Nanobody replacements against an acyl carrier protein

The target is an acyl carrier protein from Alphaproteobacteria.

Target sequence: MSCNCIIEFNAAAYIRDRLCATVKHCLGIRVSEVKLGHRLIEDLHCDSIDHVEIAMAIEDRFGIAITDDEAARCSTVADYADLIGDKLKAAFPAAGGAQCAAS

Starting nanobody, numbered sequentially along its chain: QVQLVESGGGLVQTGDSLRLSCAASGRTFGIRIMGWFRQAPGKERELVAAILVSSGSTYYADFAKGRFTISRDNAKNMLYLRMSSLKPEDTAVYYCAAKQLVRVGGGTRTVSYWGQGTQVTVSS

A model of the two together, with the target as the first chain:
């Protein structure tokens, strides 16, 4: 059984659900729901401090570090989902001692 | 219901240090995050640094890492930005900002507050 394959297969739905809940928590009743396709400024009406809080909340929720440049390139919730996926993949590389022997 | 007043700006030379202060007054309960933003002439306002009130976790813009330090004094309701190794590119109006959770009806909303800013000018 390959631990990496199982993690990668389930990651997209896991990331989507947790990310949307995190953004919803930061914005509260200002929004009724958060979807991957929502644009942070145009659809969710985030101001500069909302975006900073969202970035920090994502760091905390997923245990990742997000640089200012990375955050600035995220225009939609989906952009953050992609960034999180990339960061988690880098945190659990298949190289060396991390690979399950029975893939 | 929260007022933010910045101070400590001024004219300094390249390489100098400067500490900005932001006094928060009024009904300050429920502030979740405080931060510093800056705006140079002809440019958009940009993040400098932020701090989460509950955890003390900090976040810095790339240009600020290693040179600037954000901190908060809970007892005095003060936010600070210590800036070192200042460069002409750091010339801007610096704004204090806060976001507060406010209970309304049966729900919770957020309100953002901004100070009027303090000018920092770094000469060559």
């Amino acid at each position: 059984m390959s631990c990496n394959c199982i993690i990668e297969f389930n990651a997209a739905a896991y990331i989507r659900d947790r990310l949307c809940a995190t953004v919803k928590h930061c914005l509260g009743i200002r929004v009724s729901e958060v979807k991957l396709g929502h644009r942070l400024i145009e659809d969710l009406h985030c101001d500069s401090i909302d975006h900073v809080e969202i970035a920090m909340a994502i760091e905390d929720r997923f245990g990742i570090a997000i640089t200012d440049d990375e955050a600035a390139r995220c225009s939609t919730v989906a952009d953050y989902a992609d960034l999180i996926g990339d960061k988690l993949k880098a945190a659990f590389p298949a190289a060396g001692g991390a690979q399950c022997a029975a893939s | 219901q929260v007022q933010l007043v910045e101070s400590g700006g001024g004219l300094v030379q390249t390489g100098d240090s400067l500490r900005l202060s932001c006094a928060a007054s009024g009904r300050t309960f429920g502030i979740r995050i405080m931060g510093w933003f800056r705006q140079a002439p002809g440019k958009e306002r940009e993040l400098v640094a932020a701090i989460l009130v509950s955890s003390g976790s900090t976040y810095y813009a790339d240009f600020a890492k290693g040179r600037f330090t954000i901190s908060r004094d809970n007892a005095k309701n003060m936010l600070y930005l210590r800036m070192s190794s200042l460069k002409p590119e750091d010339t801007a109006v610096y704004y204090c900002a806060a976001k507060q959770l406010v209970r309304v009806g049966g729900g919770t909303r957020t309100v953002s507050y901004w100070g009027q800013g303090t000018q920092v000018t770094v000469s060559s």

All structures and binding effects here are computed predictions, not laboratory measurements.

Problem: Binder R32 in CDR1 contacts target H25 and E53, L52 in CDR2 rests on target M56, and S112 in CDR3 hydrogen-bonds to target D47. Is R32→T + L52→R + S112→K likely to strengthen binding?

Solution: Yes, likely, and this mutant becomes the best design so far. T32 hydrogen-bonds to target E53, R52 lies against target M56 and A57 and salt-bridges D60, and K112 pairs with target D47 and D50. Matching these acidic residues probably helps, though no replacement earns the credit alone.

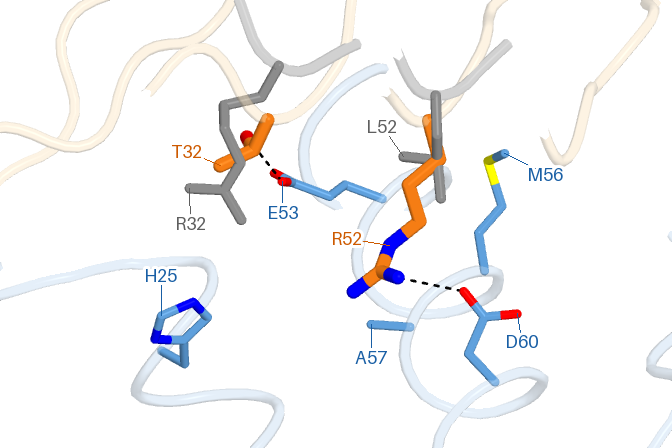
L52→R and R32→T near target E53, M56 and D60, with old side chains gray, new ones orange and target residues blue. Throughout, dashed lines are the polar contacts of just the one model drawn; the description keeps to bonds found in a majority of the models.

Problem: Binder R52 pairs with target D60, while Y59 in CDR2 leans on target V52 and D68. Is R52→G + Y59→S a predicted gain or loss for binding?

Solution: Seemingly a loss. S59 hydrogen-bonds to target D68, but G52 only grazes target M56. Losing the salt bridge and side-chain bulk may outweigh the new bond.

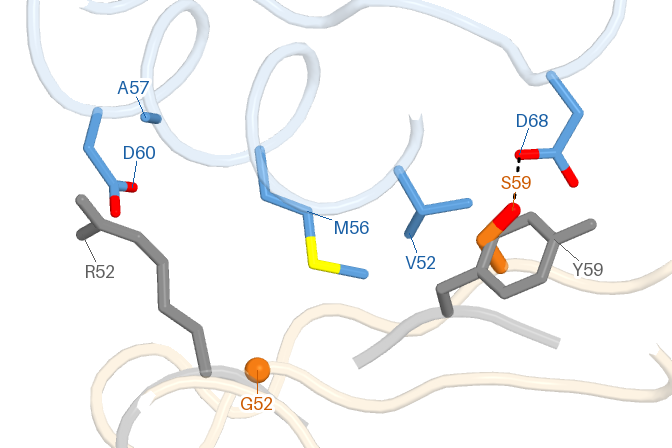
Y59→S and R52→G near target V52, M56, D60 and D68.

Problem: In CDR3, K99 bonds to the target's C26 backbone, D50 and E53, T110 touches target L27, and K112 pairs with target D47 and D50. Is K99→R + T110→L + K112→Y predicted to hurt binding?

Solution: Yes, severely. No reliable binding arrangement emerges, plausibly because both lysines facing the acidic patch are gone.

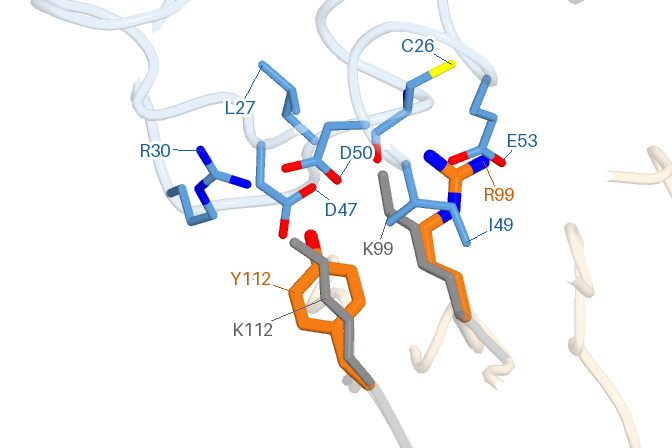
K99→R and K112→Y, overlaid on the earlier pose, near target D47, D50 and E53.

Problem: S57 in CDR2 brushes target M56 and D60, and R109 in CDR3 rests on target loop residue I29. Is S57→T + R109→Q expected to bind worse than the best design so far?

Solution: Yes, far worse, and its placement is uncertain. Shortening R109 may cost loop packing, but the two effects cannot be separated.

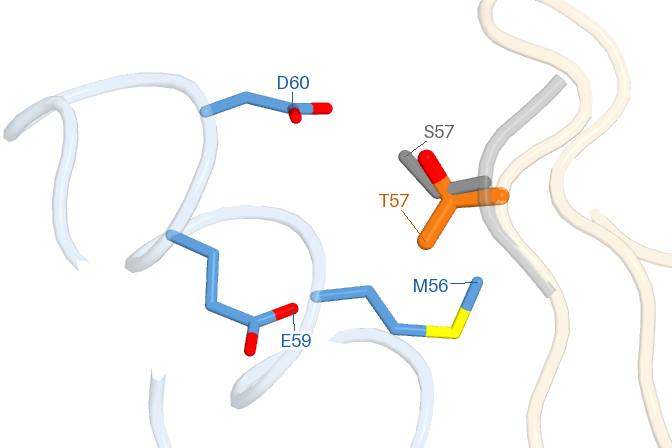
S57→T near target M56, E59 and D60.

Problem: Binder S57 skims target M56 and D60, and L101 in CDR3 just reaches target H25. Is S57→N + L101→I likely to strengthen binding?

Solution: No, it is probably neutral, and is not kept. N57 hydrogen-bonds to target D60 and I101 settles against target H25, so added contacts need not bring a gain.

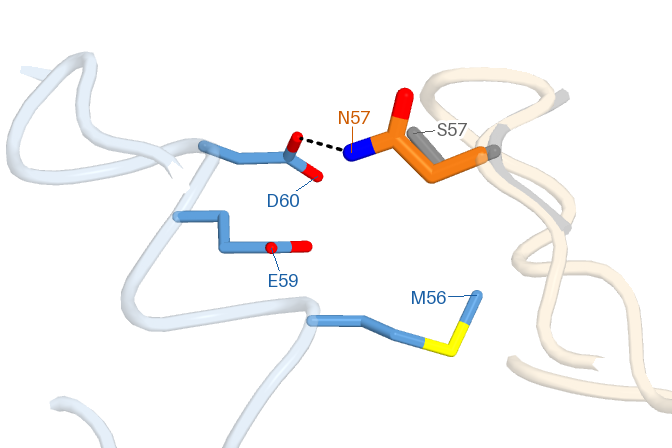
S57→N near target M56, E59 and D60.

Problem: I33 in CDR1 sits against target helix residues I49 and E53. Would you expect a gain or a loss in binding from I33→R?

Solution: Seemingly a large loss, with no dependable pose. Despite the nearby acid, a long, charged side chain probably fits this packing site poorly.

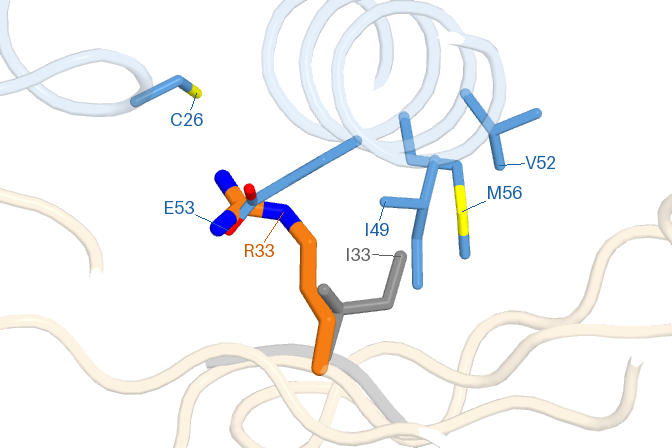
I33→R, overlaid on the earlier pose, near target I49 and E53.

Problem: Binder I33 touches target I49 and E53, K99 pairs with target D50 and E53, and T108 in CDR3 bonds backbone to backbone with target I29. Does I33→T + K99→R + T108→R hurt predicted binding?

Solution: Yes, it does. R108 keeps the backbone bond, and T33 and R99 both engage target E53. However, T33 loses target I49 and R99 loses target D50, which may explain the decline.

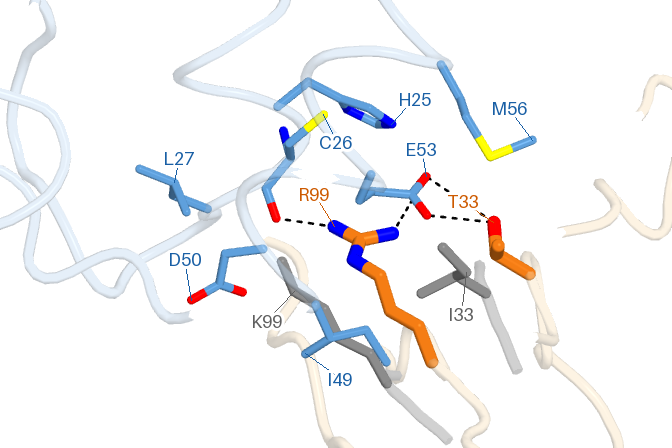
K99→R and I33→T near target I49, D50 and E53.

Problem: Binder K112 salt-bridges target D47 and D50, close to the target's positive R30. Is K112→Y predicted to bind worse than the best design so far?

Solution: Yes, far worse, with no trustworthy placement. Neutral tyrosine cannot form those salt bridges, which apparently matter more than any repulsion from target R30.

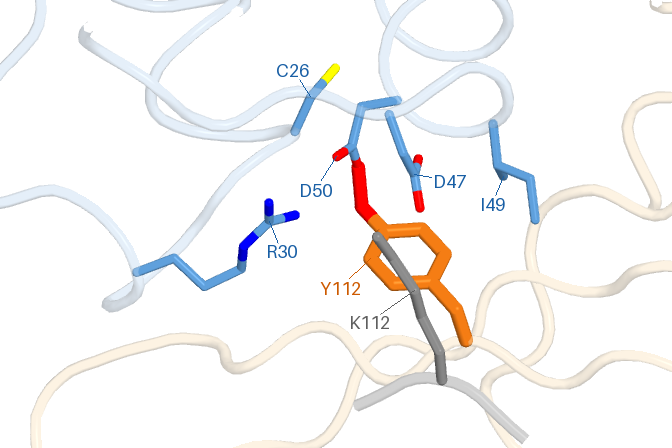
K112→Y near target R30, D47 and D50.

Problem: S55 in CDR2 hydrogen-bonds to target D60, S57 grazes target M56 and D60, and T110 meets target L27. Is S55→G + S57→I + T110→I likely to strengthen binding?

Solution: No, it probably weakens it greatly, leaving the pose unresolved. Each replacement removes a hydroxyl, including the one presumably bonding to target D60, but the responsible one is unknown.

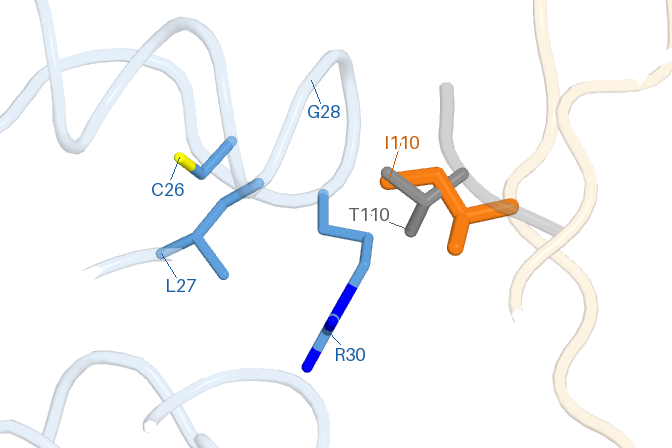
T110→I near target L27 and R30.

Problem: Binder S57 lightly touches target M56 and D60, Y59 rests on target V52 and D68, and K112 pairs with target D47 and D50. Is S57→A + Y59→F + K112→R a predicted gain or loss?

Solution: Seemingly a large loss, without a credible pose. Charge and aromatic character survive, so the lost hydroxyls or lysine's particular shape may matter.

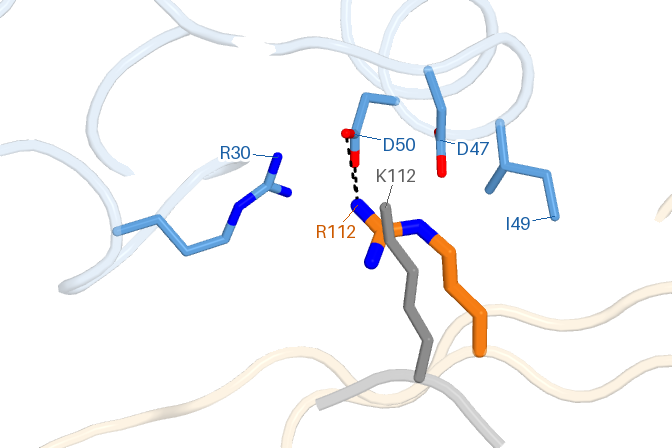
K112→R near target R30, D47 and D50.

Problem: Binder R52 contacts target M56, A57 and D60, while T108 shares a backbone hydrogen bond with target I29. Does R52→L + T108→Y hurt modelled binding?

Solution: Yes, it hurts. Y108 retains the backbone bond, but L52 touches only target M56. The missing salt bridge to target D60 is a likely cause.

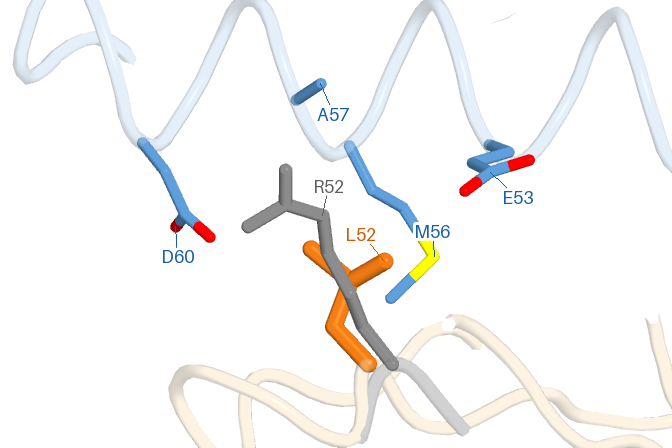
R52→L near target M56, A57 and D60.

Problem: Binder L101 makes only glancing contact with target H25. Is L101→Y expected to bind worse than the best design so far?

Solution: Yes, far worse, and it cannot be placed reliably. The larger ring may be hard to accommodate in this version of CDR3.

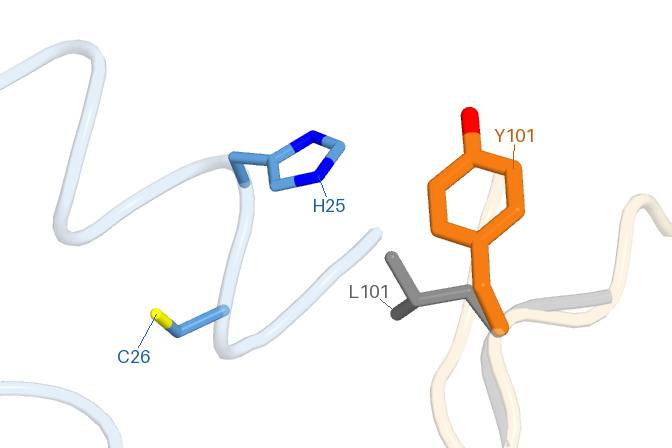
L101→Y, overlaid on the earlier pose, near target H25 and C26.

Problem: Binder R52 salt-bridges target D60, whereas V111 in CDR3 has no consistent target contact. Is R52→L + V111→E likely to strengthen binding?

Solution: No, it probably weakens it sharply. L52 again keeps only target M56, and E111 finds no steady partner. Beyond the lost bridge, a negative charge might disturb CDR3 or repel the acidic target surface.

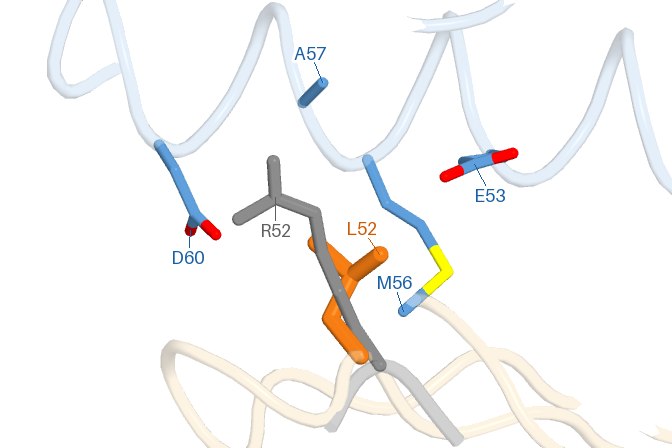
R52→L near target E53, M56 and D60.

Problem: Binder I33 lies against target I49 and E53, T58 in CDR2 skims target M56, and K99 bonds to target C26, D50 and E53. Would you predict a gain or a loss from I33→Y + T58→S + K99→T?

Solution: Seemingly a heavy loss, with no clear binding arrangement. Threonine cannot reproduce lysine's salt bridges, and tyrosine may crowd the target helix.

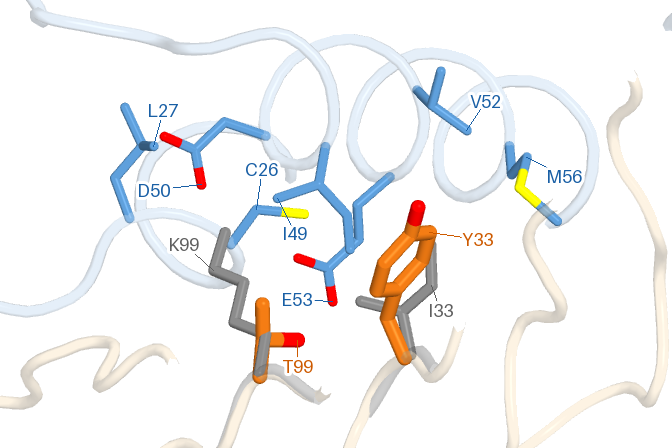
I33→Y and K99→T, overlaid on the earlier pose, near target I49, D50 and E53.

Problem: Binder L101 brushes target H25, and R103, also in CDR3, has no lasting target contact. Does L101→Y + R103→Y hurt predicted binding?

Solution: No, it helps, and both replacements carry forward. Y101 nestles against target H25 and C26 and hydrogen-bonds to their backbones, while Y103 has no steady partner. Since L101→Y alone fares badly, R103→Y appears to help indirectly, perhaps by reshaping the loop.

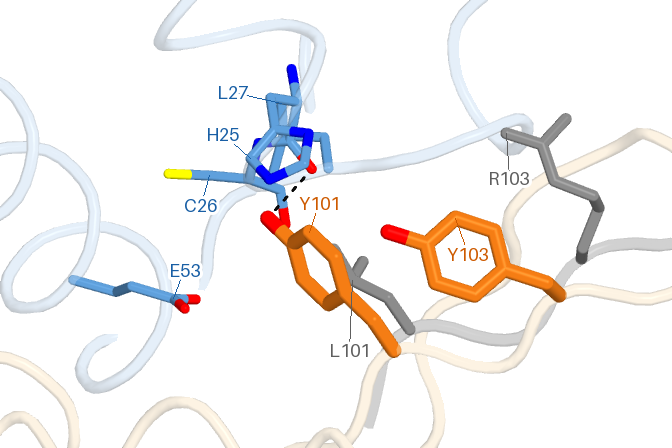
L101→Y and R103→Y with target H25, C26 and L27.

Problem: A50 in CDR2 just reaches target V52 and M56, R52 pairs with target D60, and R109 rests on target I29. Is A50→L + R52→F + R109→W predicted to bind worse than the best design so far?

Solution: Yes, far worse. L50 meets target I49 and V52, F52 meets target E53 and M56, and W109 stays on target I29. This packing apparently cannot replace the lost salt bridge to target D60 and T32's lost bond to target E53.

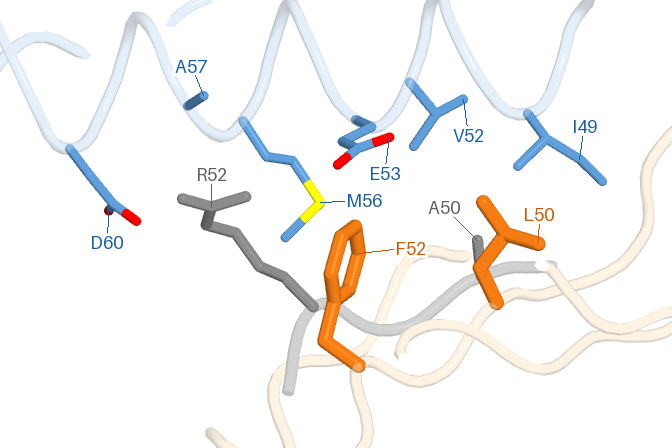
R52→F and A50→L near target I49, V52, M56 and D60.

Problem: Binder T108 holds target I29 through a backbone hydrogen bond. Is T108→Y likely to strengthen binding?

Solution: Yes, likely by a wide margin, and it is kept. Y108 makes the same backbone bond, while Y101 loses its hydrogen bonds and touches only target H25, so the contacts do not explain the gain. The earlier loss with R52→L + T108→Y may thus stem from position 52, although CDR3 also differs there.

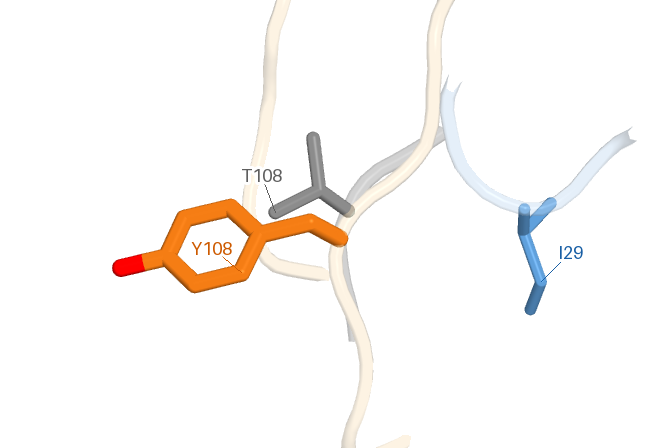
T108→Y beside target I29.

The best design overall carries R32→T + L52→R + L101→Y + R103→Y + T108→Y + S112→K. Its interface is confidently modelled, and it is predicted to bind far better than the start.

Final sequence: QVQLVESGGGLVQTGDSLRLSCAASGRTFGITIMGWFRQAPGKERELVAAIRVSSGSTYYADFAKGRFTISRDNAKNMLYLRMSSLKPEDTAVYYCAAKQYVYVGGGYRTVKYWGQGTQVTVSS

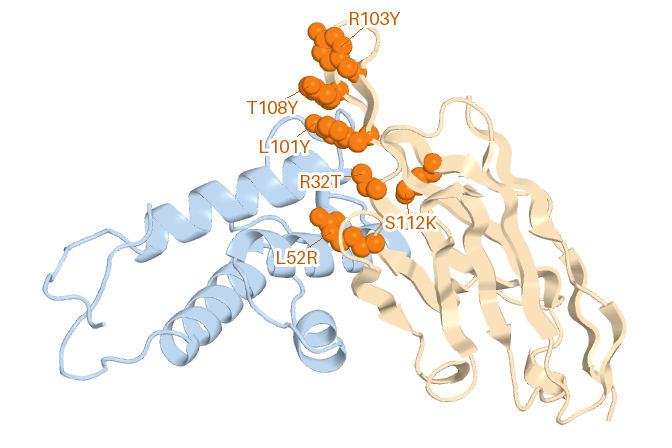
The final complex, with target pale blue, binder pale orange and side chains differing from the start as orange spheres.

The predictions favor positive side chains facing this target's acids: binder K99 at target D50 and E53, K112 at target D47 and D50, and R52 at target D60. Hydrophobic or aromatic binder residues I33, F37, L47 and Y59 cover target I49 and V52, while small, polar T32 bonds to target E53. In CDR3, they favor Y108 and R109 along target I29, and Y101 when accompanied by Y103.

They disfavor removing the charge at binder position 52 or 112 and putting arginine at 33. Even arginine in place of K99 or K112 deserves caution, though those replacements appear only alongside others.